Client: The target is a DUF7683 domain-containing protein from Cyanobacteriota, possibly just one domain of it: MITHQPLVQRVIRWYDKYGDDFIGEKVLEDVNLSHLQSLFKVESINPMYDCYLIECTEQKKYLENTFSLEIYTDLYDYFIECDAI

The starting nanobody, numbered sequentially along the chain, is: DVQLVESGGGLVNPGGSLRLSCAASGRTKRIKVMGWFRQAPGKEREFVVAIDRNGNTLDAVSLEGRFTISRDNAKNTVYLQINSLRPEDTAVYYCASVERFVFDAEEFEEYIDYWGQGTLVTVSS

Predicted complex (target, then binder):
Amino acid sequence: MITHQPLVQRVIRWYDKYGDDFIGEKVLEDVNLSHLQSLFKVESINPMYDCYLIECTEQKKYLENTFSLEIYTDLYDYFIECDAI
Amino acid sequence: DVQLVESGGGLVNPGGSLRLSCAASGRTKRIKVMGWFRQAPGKEREFVVAIDRNGNTLDAVSLEGRFTISRDNAKNTVYLQINSLRPEDTAVYYCASVERFVFDAEEFEEYIDYWGQGTLVTVSS
């Protein structure tokens, strides 16, 4: 039985830590959802539609290596977000 | 933080129309859906309508299409057009937003992140 799923994309967005300004974003391609669930410690039934703050070295390193990013958590708040397509 | 400020409420005659506005400020890029609720005196707050960044709408079935939402992305503002006003539409109208993807109106109602202070609409007899 095929389960209907909405069409979404995952995006990393970052904001100035000391203000509310949006700084940048990058659409994440070929996302391994089960790995993200493990990395952010969410249940396998949670489709990760919320915003998830990057807080630890493991999260930072995985995302940098997998999506060719440089992440500066001292300067910015980085979130994994989910957008409708 | 996000702040939502409603405006446009007032006194109107039955059968009239009114347009409400809700302006968002702060970290508005994270807002995924904005919408409207209303609360009549002594009643529970109820969902009216919502709209996502792509213009897709979620409507309350019982409102017979009298309520139309639109948005201006450049101004981070949504509008609620209320037509054919009836005395039972008298309520405080609240703007609300969510910072997550929501599949339908039920999820929107469940996951509200921010509320406005409300604007009063009074339909006279």

Consultant: All structures and binding outcomes here are computed predictions, not laboratory measurements.

Client: Is the binder's Asn54 to His variant predicted to bind more strongly or more weakly than the starting design?

Consultant: More weakly. Asn54, in CDR2, only grazes the target's Ala84 and Ile85, and histidine just brushes Ala84. The binder's Arg27 also leaves target Tyr15. Such light contacts explain little, but the starting design remains the running best.

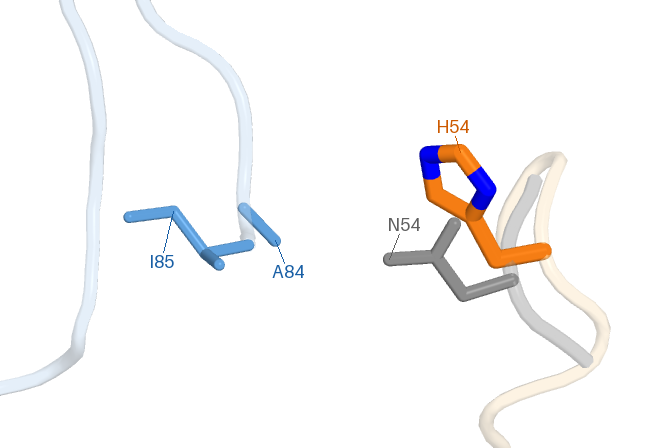
Binder Asn54 to His beside target Ala84 and Ile85, with the old side chain gray, the new one orange and target residues blue. In every panel, a dashed line is a polar contact in that particular model; the text goes by what most predictions agree on, which may be fewer bonds.

Client: Does Phe101 to Ala leave the predicted affinity intact?

Consultant: It actually increases. In CDR3, Phe101 lies against the target's Pro6, Val8, Tyr49, Cys82 and Ala84. Alanine touches only Tyr49 and Cys82, but keeps the backbone-to-backbone hydrogen bond with Tyr49. Meanwhile the binder's Phe103 gains contact with Tyr49 and Ala84, so removing one ring may let the other settle into this hydrophobic patch. This becomes the running best.

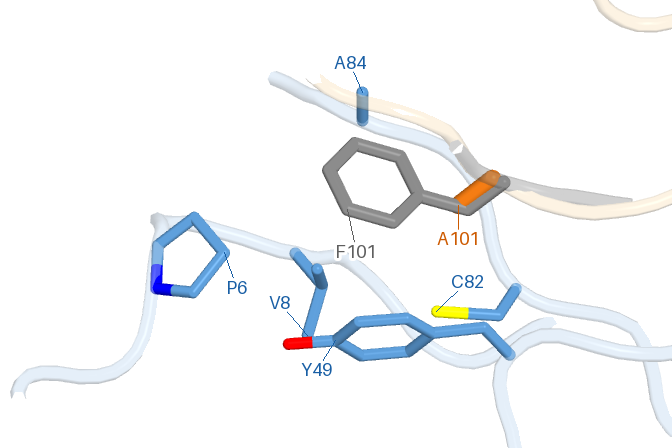
Binder Phe101 to Ala, with target Pro6, Val8, Tyr49, Cys82 and Ala84.

Client: How would binding shift if the binder took on Arg27 to Lys?

Consultant: The prediction is that it weakens. Arg27, in CDR1, rests on the target's Tyr15, Asp20 and Asp77, forms a salt bridge with Asp77 and hydrogen-bonds to the backbone of Asp16 and Gly19. Lysine retains only contact with Asp20. It probably lacks the reach and the spread of hydrogen-bond donors needed from this position, so arginine stays.

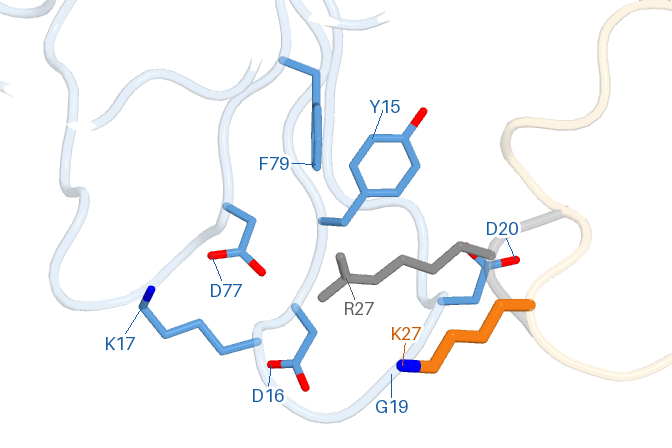
Binder Arg27 to Lys, with target Tyr15, Asp16, Gly19, Asp20 and Asp77.

Client: Before I put Asn56 to Arg on the order sheet, is it expected to hurt binding?

Consultant: No, it is predicted to help. Neither side chain holds a steady contact with the target from this CDR2 position in this comparison, so the contacts don't explain the gain. Extra positive charge may suit the acidic target surface. Arg56 joins Ala101 in the running best.

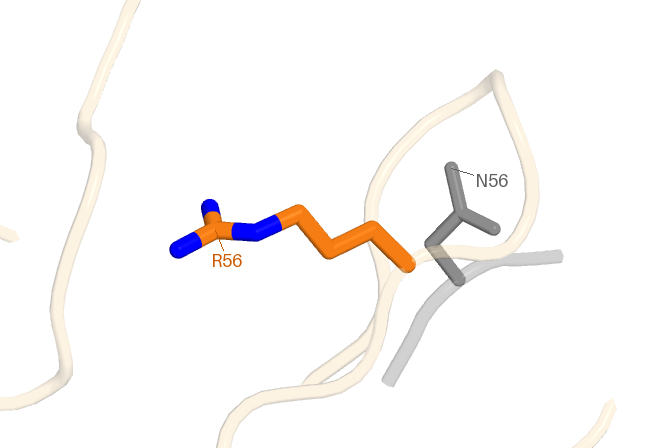
Binder Asn56 to Arg, with no target residue near enough to draw.

Client: How does Glu99 to Asn fare against the running best?

Consultant: It fares better in the prediction. Glu99, in CDR3, skims the target's Tyr49, Asp50 and Cys51, and asparagine skims the last two. Removing a negative charge near Asp50 plausibly eases repulsion. CDR1 also rearranges: the binder's Lys29 takes over from Arg27 in bonding to the backbone of target Asp16 and Gly19, and gains a salt bridge with Asp77. Asn99 is carried forward.

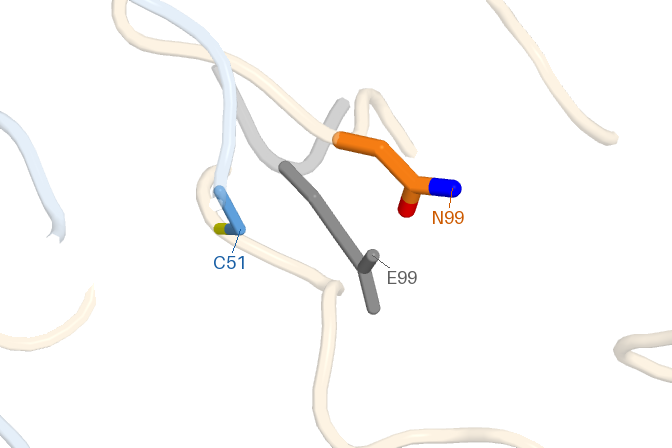
Binder Glu99 to Asn, with target Cys51.

Client: Is Phe103 to Ile a stronger or weaker predicted binder than the running best?

Consultant: Much weaker. The CDR3 ring covers the target's Pro6, Val8, Tyr49 and Ala84, whereas isoleucine meets only Leu7 and Tyr49. The binder's Lys29 and Arg30 also lose their hydrogen bonds to the target backbone. Hydrophobicity alone seems insufficient for a patch that suits a broad, flat ring. Phe103 stays.

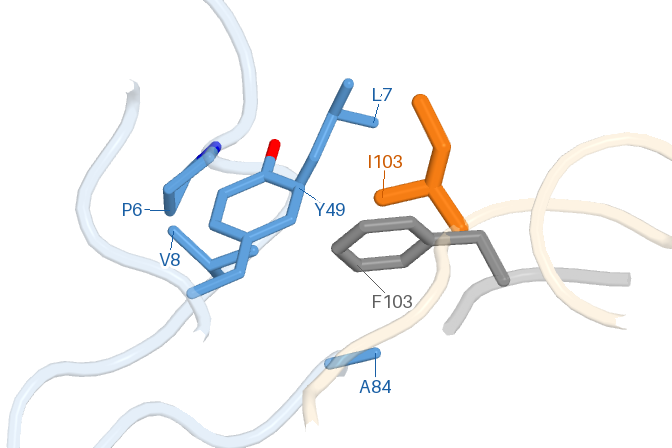
Binder Phe103 to Ile, with target Pro6, Leu7, Val8, Tyr49 and Ala84.

Client: Does the modelled affinity survive Lys32 to Val?

Consultant: Yes, it is about unchanged. Lys32, in CDR1, forms salt bridges with the target's Glu81 and Asp83, touches Cys51 and bonds to the Cys82 backbone, but sits near the like-charged Arg13. Valine merely brushes Cys51 and Cys82. Relief from that repulsion, and a new salt bridge from binder Arg53 to Glu81, may offset the losses. Without a gain, the running best keeps lysine.

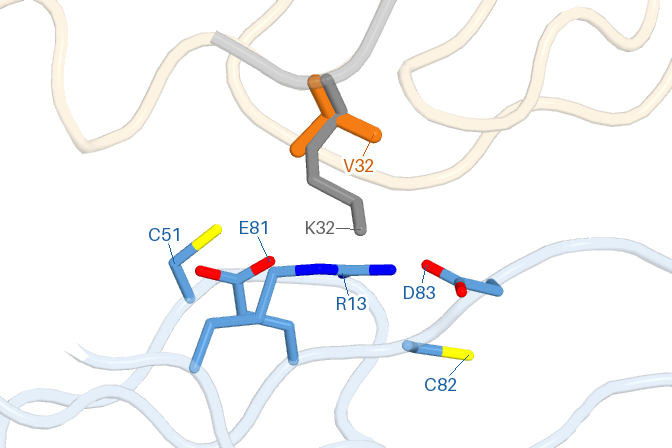
Binder Lys32 to Val, with target Arg13, Cys51, Glu81, Cys82 and Asp83.

Client: What would Phe103 to Asp do to binding?

Consultant: It would likely weaken it sharply. The prediction cannot place this candidate reliably on the target, so there are no new contacts to read. Presumably a short, charged side chain is a poor substitute for a ring on the target's largely nonpolar Pro6, Val8, Tyr49 and Ala84. The mutation is dropped.

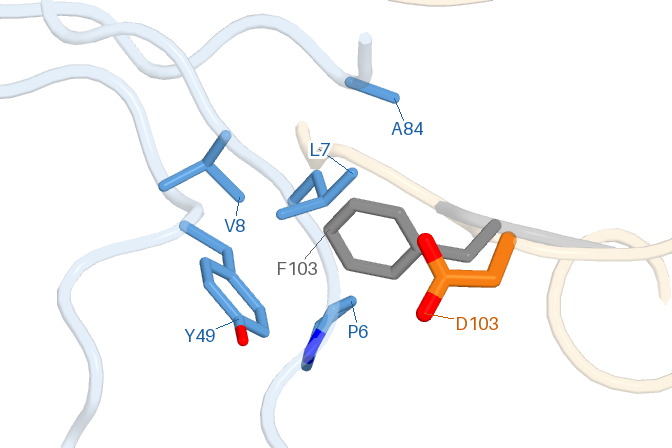
Binder Phe103 to Asp, laid onto the earlier design's pose, with target Pro6, Leu7, Val8, Tyr49 and Ala84.

Client: If I order Asn54 to Asp, should I expect binding to suffer?

Consultant: Yes, the predicted loss is large. In the running best, Asn54 hydrogen-bonds to the target's Asp83. Aspartate has nearly the same shape but cannot donate that bond, and it puts two negative charges side by side, which likely costs dearly. The binder's Arg56, which touches target Ala84 in the running best, also loses that contact. Asn54 stays.

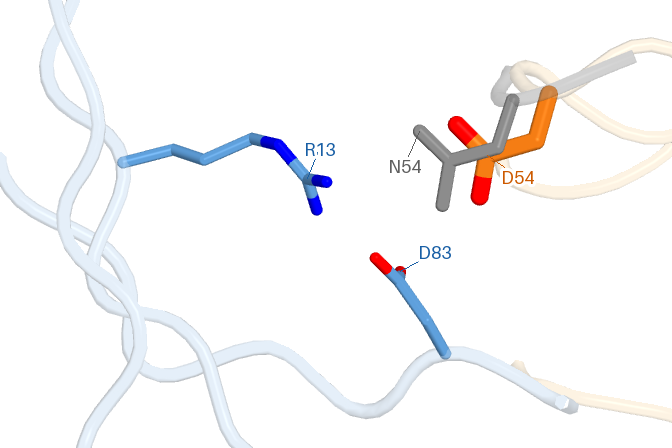
Binder Asn54 to Asp, with target Arg13 and Asp83.

Client: Briefly, how does Lys29 to Tyr compare with the running best?

Consultant: Its predicted binding is far worse. Lys29 lies along the target's Tyr15 and Phe79, with its tip engaging Asp77 and the backbone of Asp16 and Gly19. Tyrosine rests against Phe22 instead, and the binder shifts, with its Arg30 and Lys32 losing their bonds to the target backbone. That suggests Lys29 helps fix the whole pose, and it is retained.

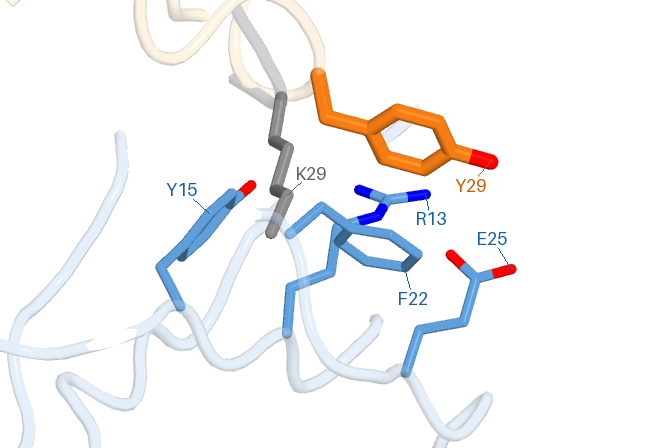
Binder Lys29 to Tyr, with the old binder laid onto the new pose, near target Arg13, Tyr15, Phe22 and Glu25.

Client: Does Lys29 to Arg come out stronger or weaker?

Consultant: Far weaker, by prediction. Arginine keeps the target's Tyr15, Phe79 and Asp77 and adds a salt bridge with Asp20, yet loses the backbone bonds to Asp16 and Gly19. The binder's Arg30 also lets go of target Phe79 and the Cys51 backbone. Since tyrosine misses those backbone bonds too, the site seems to need lysine's compact tip as well as its charge. Lys29 stays.

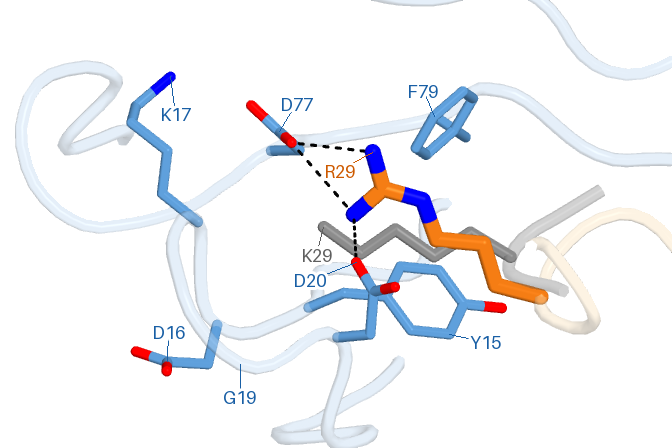
Binder Lys29 to Arg, with target Tyr15, Asp16, Gly19, Asp20, Asp77 and Phe79.

Client: Does Glu109 to Ala preserve affinity?

Consultant: Yes, predicted affinity is intact. Neither residue at this CDR3 position has a lasting contact with the target, though binder Arg53 comes to touch target Arg13. Removing a negative charge evidently doesn't help everywhere, and the running best is unchanged.

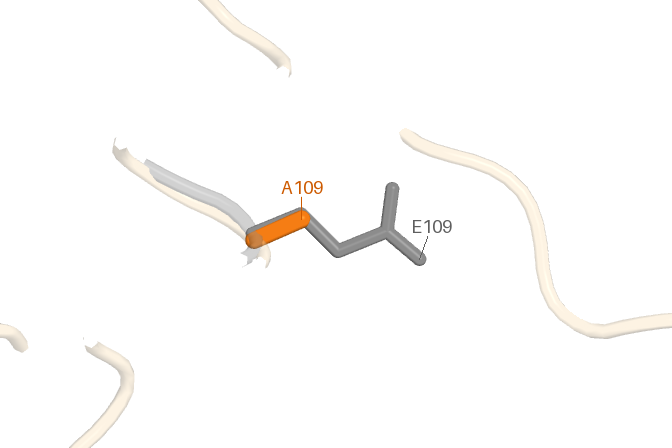
Binder Glu109 to Ala, with no target residue within drawing range.

Client: How would binding respond to Phe103 to Tyr?

Consultant: It is expected to fall steeply, and no dependable binding arrangement emerges. Tyrosine adds only a hydroxyl, which may be too bulky or polar for the spot among the target's Pro6, Val8, Tyr49 and Ala84. Together with isoleucine and aspartate, this points to a need for a plain aromatic ring, so phenylalanine stays.

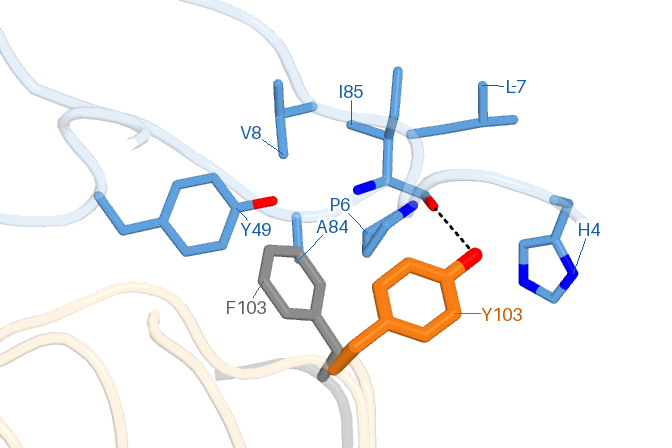
Binder Phe103 to Tyr, with target His4, Pro6, Leu7, Val8, Tyr49, Ala84 and Ile85.

Client: Before Val102 to Glu goes on the order sheet, does it harm binding?

Consultant: Yes, severely in the prediction, which finds no trustworthy placement for the binder. Val102 makes only glancing contact with the target's Ala84, too little to explain this. It does sit between the binder's Ala101 and Phe103, so a charge here may disturb the CDR3 segment covering the hydrophobic patch. Valine is kept.

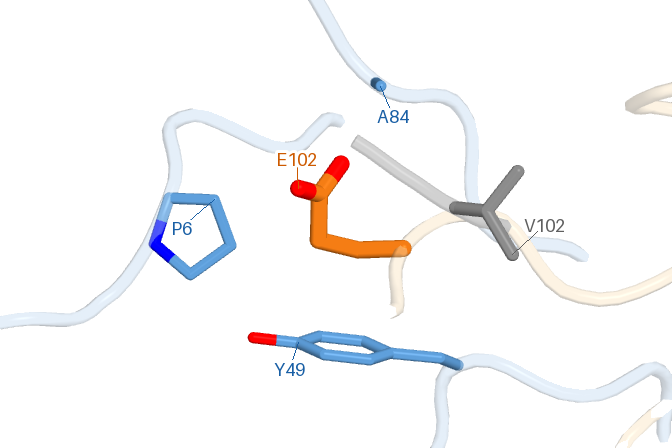
Binder Val102 to Glu, with target Pro6, Tyr49 and Ala84.

Client: In short, how does Lys32 to Phe fare?

Consultant: Its modelled binding is much worse. The ring leans on the target's Cys51 and Glu81, without lysine's salt bridges or its bond to the Cys82 backbone. Valine gives those up at no predicted cost, so bulk is the likelier problem. Although binder Arg53 picks up target Glu81 and Asp83, binder Lys29 loses its hold on Asp16, Gly19 and Asp77. Lys32 stays.

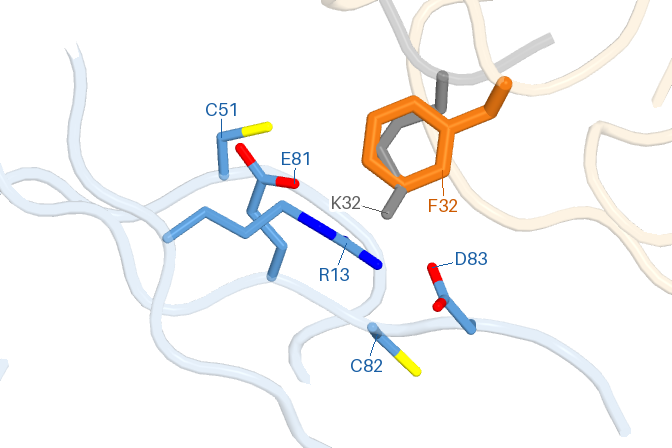
Binder Lys32 to Phe, with target Arg13, Cys51, Glu81, Cys82 and Asp83.

Client: Is Arg53 to Asn predicted to be stronger or weaker than the running best?

Consultant: Weaker. Arg53, in CDR2, hydrogen-bonds to the target's Tyr15 despite lying near the like-charged Arg13. The shorter asparagine only grazes Arg13, Glu81 and Asp83. The binder's Lys29 also trades its bond to the target's Gly19 backbone for a salt bridge with Asp20. Those lost hydrogen bonds seem to outweigh any relief from repulsion, so arginine stays.

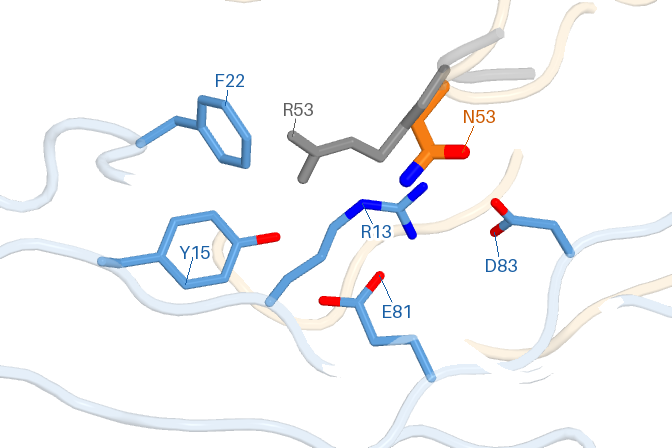
Binder Arg53 to Asn, with target Arg13, Tyr15, Phe22, Glu81 and Asp83.

Client: Which design is best overall?

Consultant: The one combining Phe101 to Ala, Asn56 to Arg and Glu99 to Asn. It has a confidently modelled interface and far better predicted binding than the start. Its sequence is: DVQLVESGGGLVNPGGSLRLSCAASGRTKRIKVMGWFRQAPGKEREFVVAIDRNGRTLDAVSLEGRFTISRDNAKNTVYLQINSLRPEDTAVYYCASVNRAVFDAEEFEEYIDYWGQGTLVTVSS

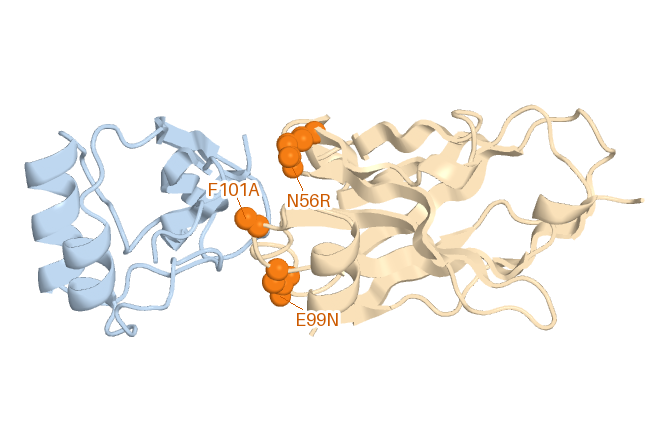
The whole final complex, with the target pale blue, the binder pale orange and side chains that differ from the start as orange spheres.

Client: What does this target want from a binder?

Consultant: On the hydrophobic patch of target Pro6, Val8, Tyr49 and Ala84, the predictions favor binder Phe103, with a small residue at 101 whose backbone pairs with Tyr49. Beside these, the binder keeps Val102, a neutral Asn99, and Arg100 against target Tyr49 and Asp50.

On the acidic surface, they favor well-fitted hydrogen-bond donors and positive charges. Binder Lys29 reaches target Asp77 and the Asp16 and Gly19 backbone, Arg30 meets Cys51 and Phe79, Arg53 bonds to Tyr15, and Asn54 to Asp83. Arginine is also preferred at binder positions 27 and 56, while 32 accepts lysine or valine.

They argue against acidic residues at binder positions 54, 99, 102 and 103, and against rings at 29, 32 and 54. Even close substitutes, such as arginine at 29 or tyrosine at 103, carry a large predicted cost.